# Reading a nanobody interface one side chain at a time

The target was a signal transducing protein from Anaerotignum, possibly a single domain of it: MVRMTKCITVSTAAEKERILNLLVENNIPYRVKMDNVNQSMTFSGFGGVNSVKISYTFYVKKDQVDEALFLIRGGTLS

The starting binder was a nanobody (VHH) of 122 residues: QVQLQESGGGLVQAGGSLRLSCAASGSISYIGVMGWYRQAPGKEREFVATIFSSGRAYYADSVKGRFTISRDNAKNTVYLQMNSLKPEDTAVYYCAVEDRASYYSPSYTYYWGQGTQVTVSS

In silico complex, binder last:
Amino acid sequence: MVRMTKCITVSTAAEKERILNLLVENNIPYRVKMDNVNQSMTFSGFGGVNSVKISYTFYVKKDQVDEALFLIRGGTLS
Amino acid sequence: QVQLQESGGGLVQAGGSLRLSCAASGSISYIGVMGWYRQAPGKEREFVATIFSSGRAYYADSVKGRFTISRDNAKNTVYLQMNSLKPEDTAVYYCAVEDRASYYSPSYTYYWGQGTQVTVSS
Repeated sequence: MVRMTKCITVSTAAEKERILNLLVENNIPYRVKMDNVNQSMTFSGFGGVNSVKISYTFYVKKDQVDEALFLIRGGTLS
Repeated sequence: QVQLQESGGGLVQAGGSLRLSCAASGSISYIGVMGWYRQAPGKEREFVATIFSSGRAYYADSVKGRFTISRDNAKNTVYLQMNSLKPEDTAVYYCAVEDRASYYSPSYTYYWGQGTQVTVSS
């Protein structure tokens, strides 16, 4: 049974692509969920910024979370 | 606080074998990555091998095919089987373990052993 658990959440497309490539290169099965974080509404309404904050959450198998995080950190213990 | 106890070092002739062990004890939450590093006199500490909870392992190129890392998750112990030893393998060998609050926690602390001497004579 393949159950996946949350590994890491990042907020830039560059970091998402880096992590994706690391997981693919090392044959670590994953899922990625993209979430749109709704912009905050200001009560003034004026000068409100329509920004879409996107987060990317990677999920891997429970016993591979340590490997995934190790690779993301640069592949060394120090 | 995690305590690491290394054993298995010693003096061996070239071509010989040694098996290192490192047992983790104390206030352990979840042991993740475990590994071995070594430091020869006058050199920087270098990576030897790591092993993950899944049993998957990575090795430095200089030891591939000669060294095998393994772990016993029930005993929180990591092993390094060293075969076909060469004089350039002479070093202090350190074990390192990652302790995490849980298997899914991104926060971690690495603990290091005190080291065990391996000396390979020609």

The site centered on a helical stretch of the target bearing acidic D66 and E67, hydrophobic V65, L69 and F70, and basic R73. Around it lay a strand (T5 to I8), a loop (D63, Q64) and the tail (T76, L77, S78). Numbering is sequential along each chain, with no antibody scheme applied.

All structures and outcomes here came from computational prediction, and none from an assay. Each variant was compared with the parent sequence, meaning the best design up to that point. Substitutions are always in the binder, and the residues they contact belong to the target.

## The binder's loops along the helix

The first variant combined S53Y in CDR2 with R100Y and Y110W in CDR3. S53 had hydrogen-bonded to target D66, R100 had packed against D66, and Y110 had hydrogen-bonded to R73 while resting on L77. The predicted effect was strongly unfavorable. No reliable pose emerged, so the damage could not be traced to any one substitution.

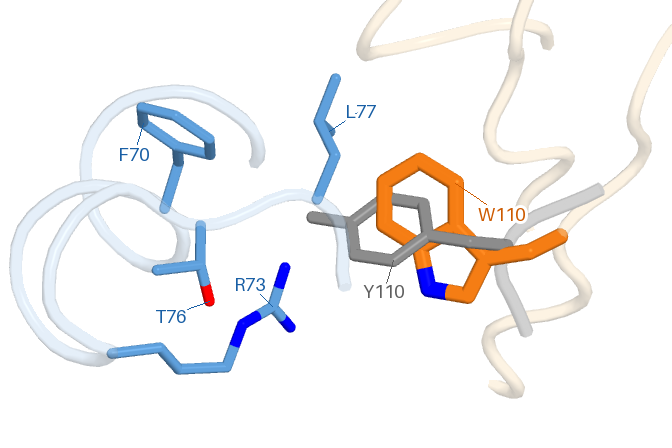
Y110W near target F70, R73, T76 and L77, with the old side chain gray, the new one orange and the target's residues blue. Each close-up shows one of several predicted models, with close polar atoms joined by dashes; the description keeps to bonds found in a majority of the models.

Consider R100G alone, which removed the side chain lying against D66. It left predicted binding about the same, and the parent was kept. Glycine made no lasting contact, but binder Y103 moved from target T5 and K62 to D66 and L69, perhaps compensating.

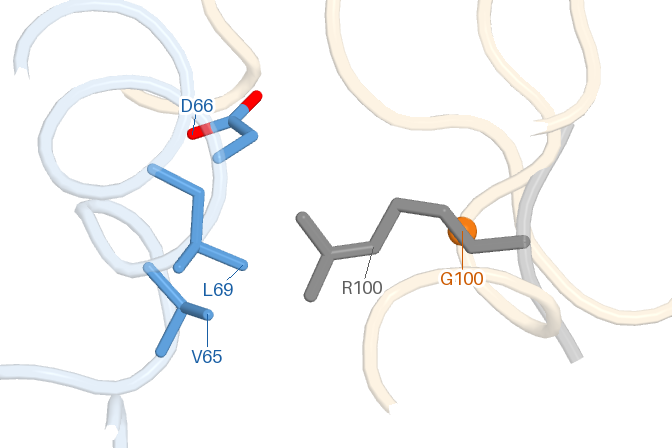
R100G beside target V65, D66 and L69.

F52M replaced a CDR2 ring that lay across target D66, E67 and F70. Adding it was expected to make binding weaker, and the complex could no longer be modelled with confidence. Methionine is hydrophobic but flexible, so the rigid, flat face of phenylalanine probably mattered.

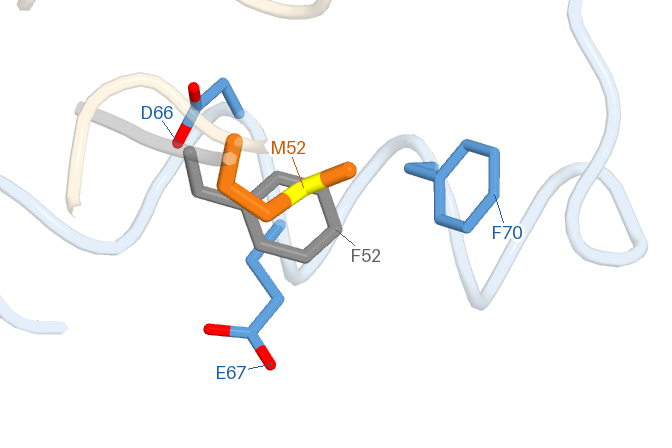
F52M beside target D66, E67 and F70.

Next came T50S, S53G and R100Y. T50 had no lasting contact, while the other two positions met D66. Due to this set, the predicted interaction was severely undermined, leaving no dependable pose. R100Y had also been in the first variant, but was never tested alone.

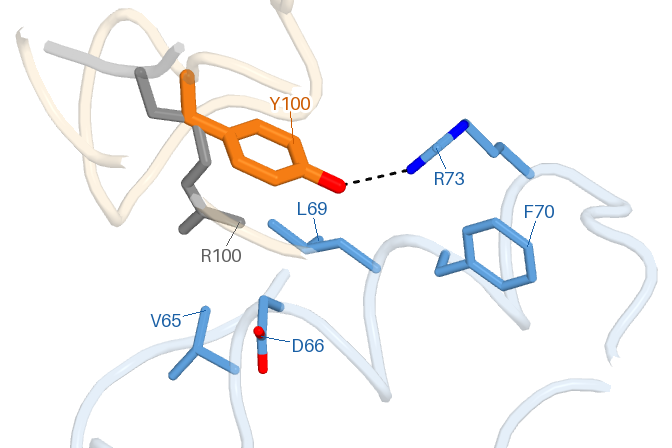
R100Y near target V65, D66, L69, F70 and R73.

F52W, S54Y and Y110F altered the ring on the helix, a serine whose backbone bonded to target D63, and the tyrosine bonded to R73. The prediction was highly unfavorable, with no trustworthy pose. Added bulk in CDR2 or the missing hydroxyl at 110 could each have contributed.

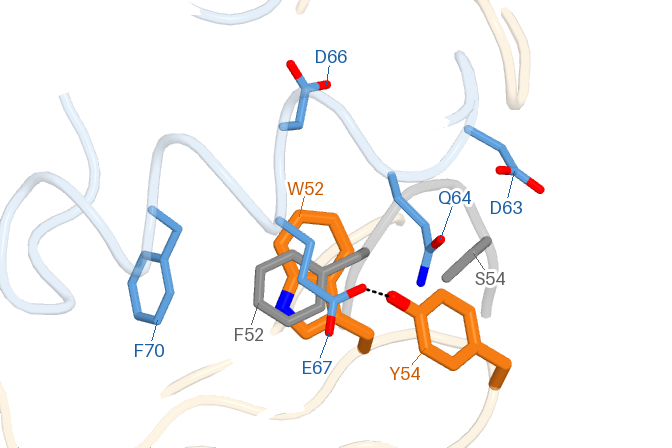
F52W and S54Y near target D63, Q64, D66, E67 and F70.

## R73, the tail and the helix beside them

Consider Y110D, which put an acid in place of the tyrosine touching R73 and L77. It improved predicted binding and became the parent sequence. D110 formed a salt bridge with R73, still packed on L77, and hydrogen-bonded to the S78 backbone. Binder Y37 gained a hydrogen bond to T76, A96 reached L77 and R100 reached L69, although V33 lost D66 and S54 largely withdrew from D63. A short, negative side chain apparently complemented the arginine and let the tail settle closer.

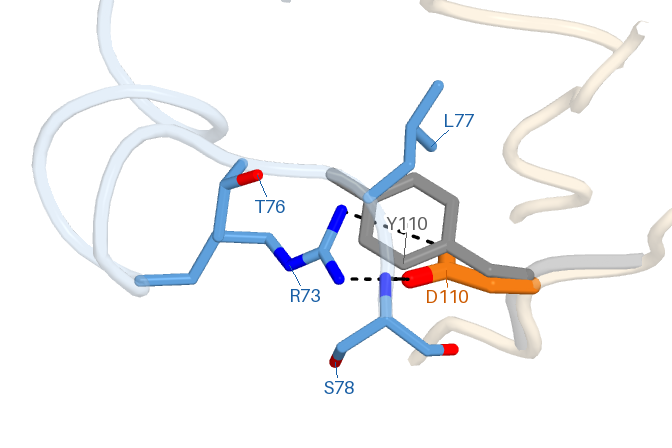
Y110D with target R73, T76, L77 and S78, the old binder overlaid on the new pose.

V33R changed a CDR1 valine resting on target F70. It came with R56K, at an arginine that paired with E67 and bonded to the N26 backbone. Adding both was expected to weaken binding. K56 kept those contacts, and R33 touched F70 and made a backbone hydrogen bond with D66. However, the pose shifted and binder Y37 lost T76 and L77, a loss that new contacts from F47 and S54 seemingly did not repay.

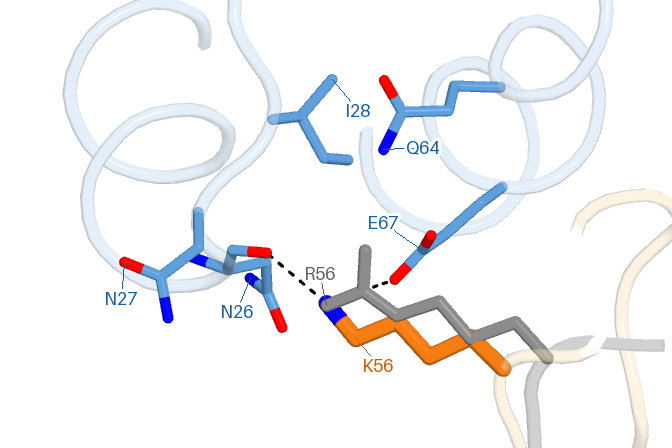
R56K among target N26, N27, I28, Q64 and E67.

G32K and S53Y enlarged a glycine that grazed D66 and the serine bonded to it. Due to this pair, the modelled interaction was badly undermined, and no convincing pose remained. Crowding near D66 was a possible cause, despite lysine's complementary charge.

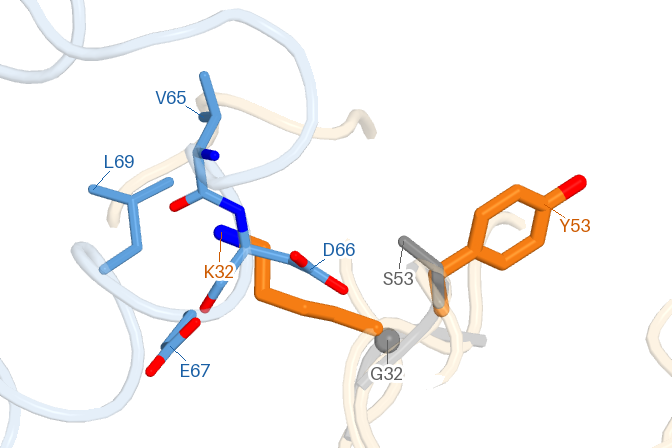
G32K and S53Y near target V65, D66, E67 and L69, the variant overlaid on the earlier design's pose.

Another variant joined A101P, Y103P and D110Y. A101 had no lasting contact, Y103 bonded to the backbone of K62 and V65 and packed there and on D66, and D110 held R73 and the tail. The computed effect was strongly unfavorable. P101 made no stable contact, P103 only brushed V65, and Y110 kept just L77. Reversing the earlier gain at 110 probably contributed, though the prolines might have too.

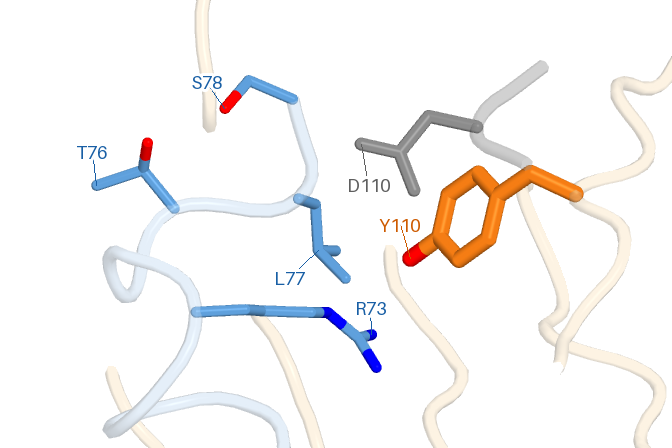
D110Y beside target R73, T76, L77 and S78.

## Around D66 and E67

Consider S53R, S54N and Y103P, replacing the serine bonded to D66, a serine now barely reaching D63, and the tyrosine against K62, V65 and D66. Together they improved predicted binding, and all three entered the parent sequence. R53 packed on D66 and N54 bonded to the D63 backbone, while P103 only skimmed the helix. Binder Y30 now packed on and hydrogen-bonded to D66, and T50 met F70. These gains may have outweighed the lost tyrosine contacts. Evidently Y103P could be tolerated, at least in this company.

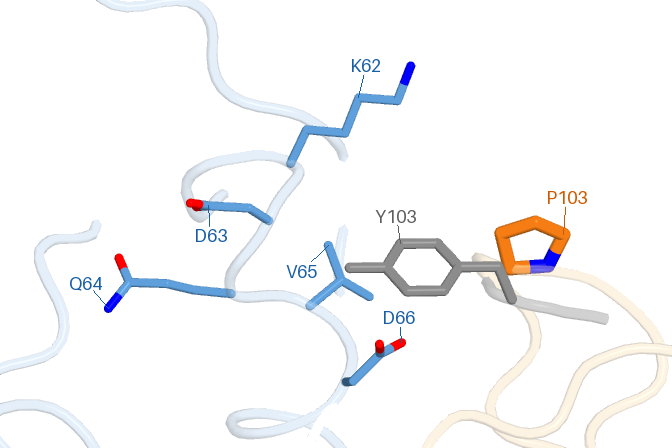
Y103P near target K62, D63, Q64, V65 and D66.

Y30H, G32D and E98Q changed that newly engaged tyrosine, the glycine near D66, and a glutamate salt-bridged to R73. Adding them was expected to make binding much weaker, and no reliable pose was found. Placing an acid near D66 and neutralizing a partner of R73 were both plausible electrostatic costs.

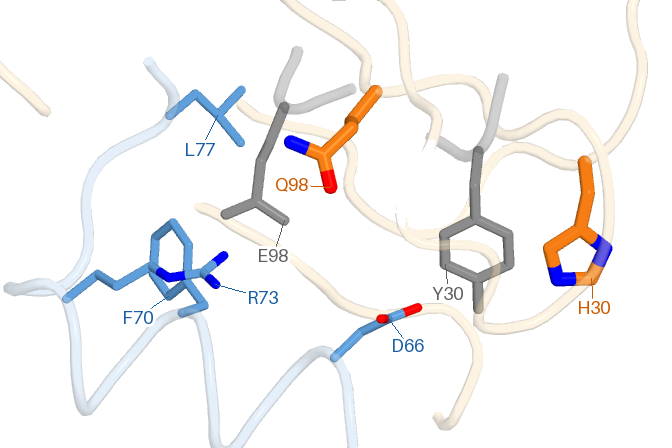
E98Q and Y30H with target D66, F70, R73 and L77.

R53G removed only the arginine lying on D66. Due to this substitution, the predicted interaction was undermined. G53 made a backbone hydrogen bond to D66, but binder Y30 lost its hold on that residue. The arginine probably helped position Y30, besides bringing positive charge to an acidic patch.

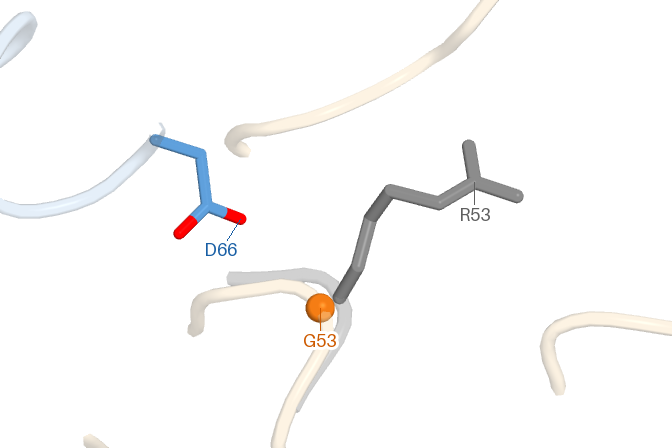
R53G beside target D66.

Y30I, R56Y and Y108F altered binder contacts with D66, E67 and R73, respectively. The prediction was highly unfavorable. F108 still packed on R73, but I30 lost D66, and Y56 touched E67 without a salt bridge. Although R53 gained a salt bridge to D66, it apparently could not replace the missing polar contacts.

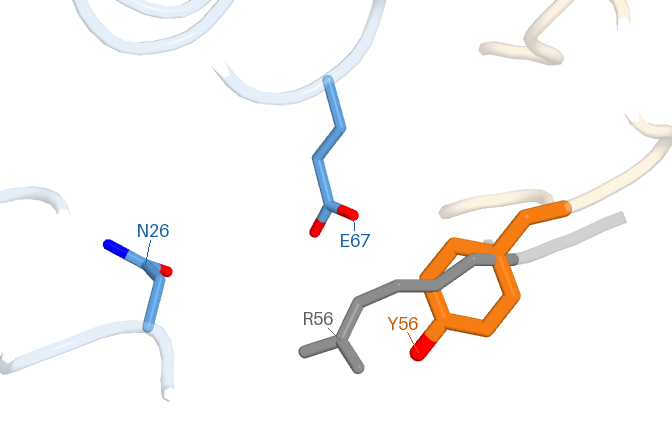
R56Y beside target N26 and E67.

## The edges of the helix

Consider G32H with P106A, at residues that lightly touched D66 and L69, respectively. The pair greatly worsened predicted binding and gave no credible pose. Such faint contacts did not explain the result, though glycine and proline may have been shaping their loops.

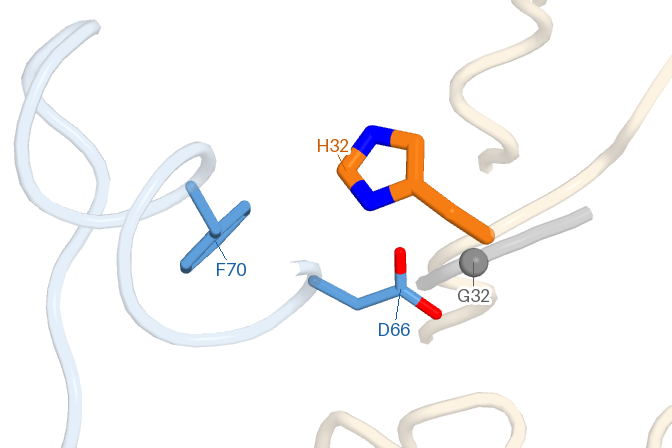
G32H near target D66 and F70.

P106M and D110L changed that same proline and the aspartate holding R73 and the tail. Adding them was expected to make binding far weaker. M106 reached target I8 and L110 retained L77, but position 110 lost R73 and S78, and binder W112 also lost S78. Hydrophobic packing seemed a poor exchange for the charge pair and hydrogen bonds.

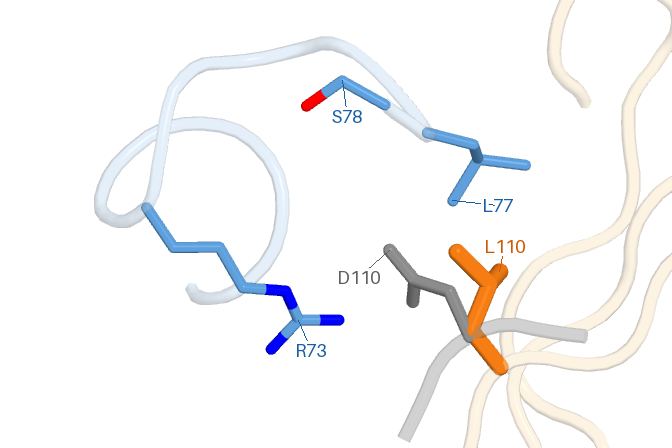
D110L beside target R73, L77 and S78.

F52H put a smaller, more polar ring where phenylalanine covered D66, E67 and F70. Due to this alone, the predicted interaction was severely undermined, with no dependable pose. Taken with F52M, this suggested that the position needed a side chain both aromatic and hydrophobic.

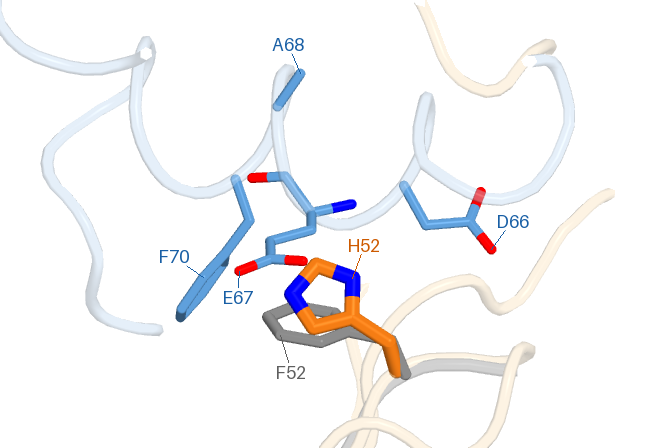
F52H near target D66, E67, A68 and F70, the variant overlaid on the earlier design's pose.

## The rim, near N26 and the strand

Y58P removed a tyrosine hydrogen-bonded to target N26 and E67, and Y104T shortened one packed on T5, K62 and V65. The predicted effect was favorable, and both joined the parent sequence. P58 made no lasting contact, T104 only skimmed T5, K6, C7, V65 and L69, and binder T50 left F70. The contacts did not explain this gain, and neither substitution could be credited separately.

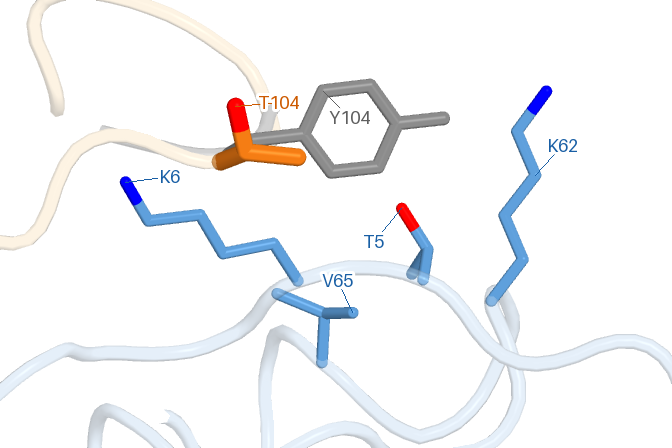
Y104T near target T5, K6, K62 and V65.

Consider P58R, T104Y and D110R, at two positions with little or no contact and at the aspartate paired with R73. They greatly worsened predicted binding. R58 formed a salt bridge with E67 and Y104 regained T5 and K62, but R110 kept only the S78 backbone bond. The pose shifted, and binder Y37 traded T76 and L77 for G75 and S78. Repulsion between R110 and target R73 was a likely contributor.

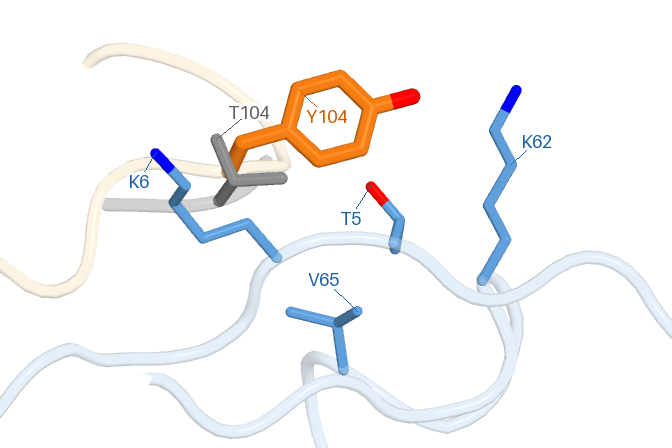
T104Y near target T5, K6, K62 and V65.

T104L enlarged the threonine that skimmed the strand and helix. Adding it was expected to make binding about the same, and the parent was kept. L104 packed on V65, suggesting that extra hydrophobic contact here was worth little.

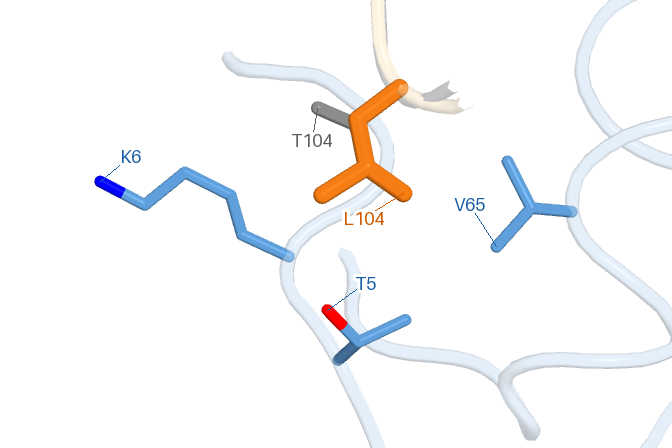
T104L near target T5, K6 and V65.

## The interface as a whole

The best design carried S53R, S54N, Y58P, Y103P, Y104T and Y110D. Its interface was modelled confidently, and its predicted binding was far better than that of the starting nanobody.

Its sequence was: QVQLQESGGGLVQAGGSLRLSCAASGSISYIGVMGWYRQAPGKEREFVATIFRNGRAPYADSVKGRFTISRDNAKNTVYLQMNSLKPEDTAVYYCAVEDRASPTSPSYTDYWGQGTQVTVSS

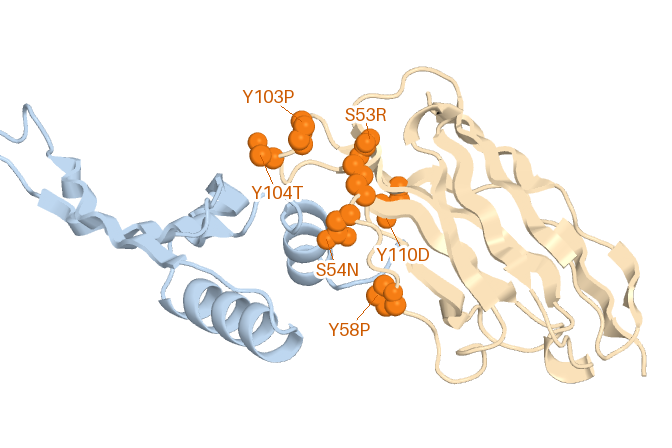
The final complex, with the target pale blue, the binder pale orange and side chains differing from the start as orange spheres.

The predictions favored a binder that answered the target's charges. Target R73 was met by binder E98 and D110, with Y108 packed alongside, and aspartate at 110 was the only substitution to bring a gain by itself. Acidic D66 and E67 were met by binder Y30, R100 and R56, with arginine preferred to glycine at 53, while N54 bonded to the D63 backbone. R100 had been dispensable in the starting design, so a visible contact was not necessarily an important one.

They also favored phenylalanine at 52, covering target F70 alongside V33, and a tail held by binder Y37, A96, D110 and W112 around L77. At the rim, the tyrosines at 58, 103 and 104 could be given up, and threonine or leucine served about equally at 104.

The clearest things to avoid were replacing F52 with methionine or histidine and stripping R53 to glycine. Variants that removed the acid at 110, enlarged G32, replaced Y30 or P106, or put tyrosine at 53 or 100 also fared poorly in prediction, although each of those changes came with other substitutions.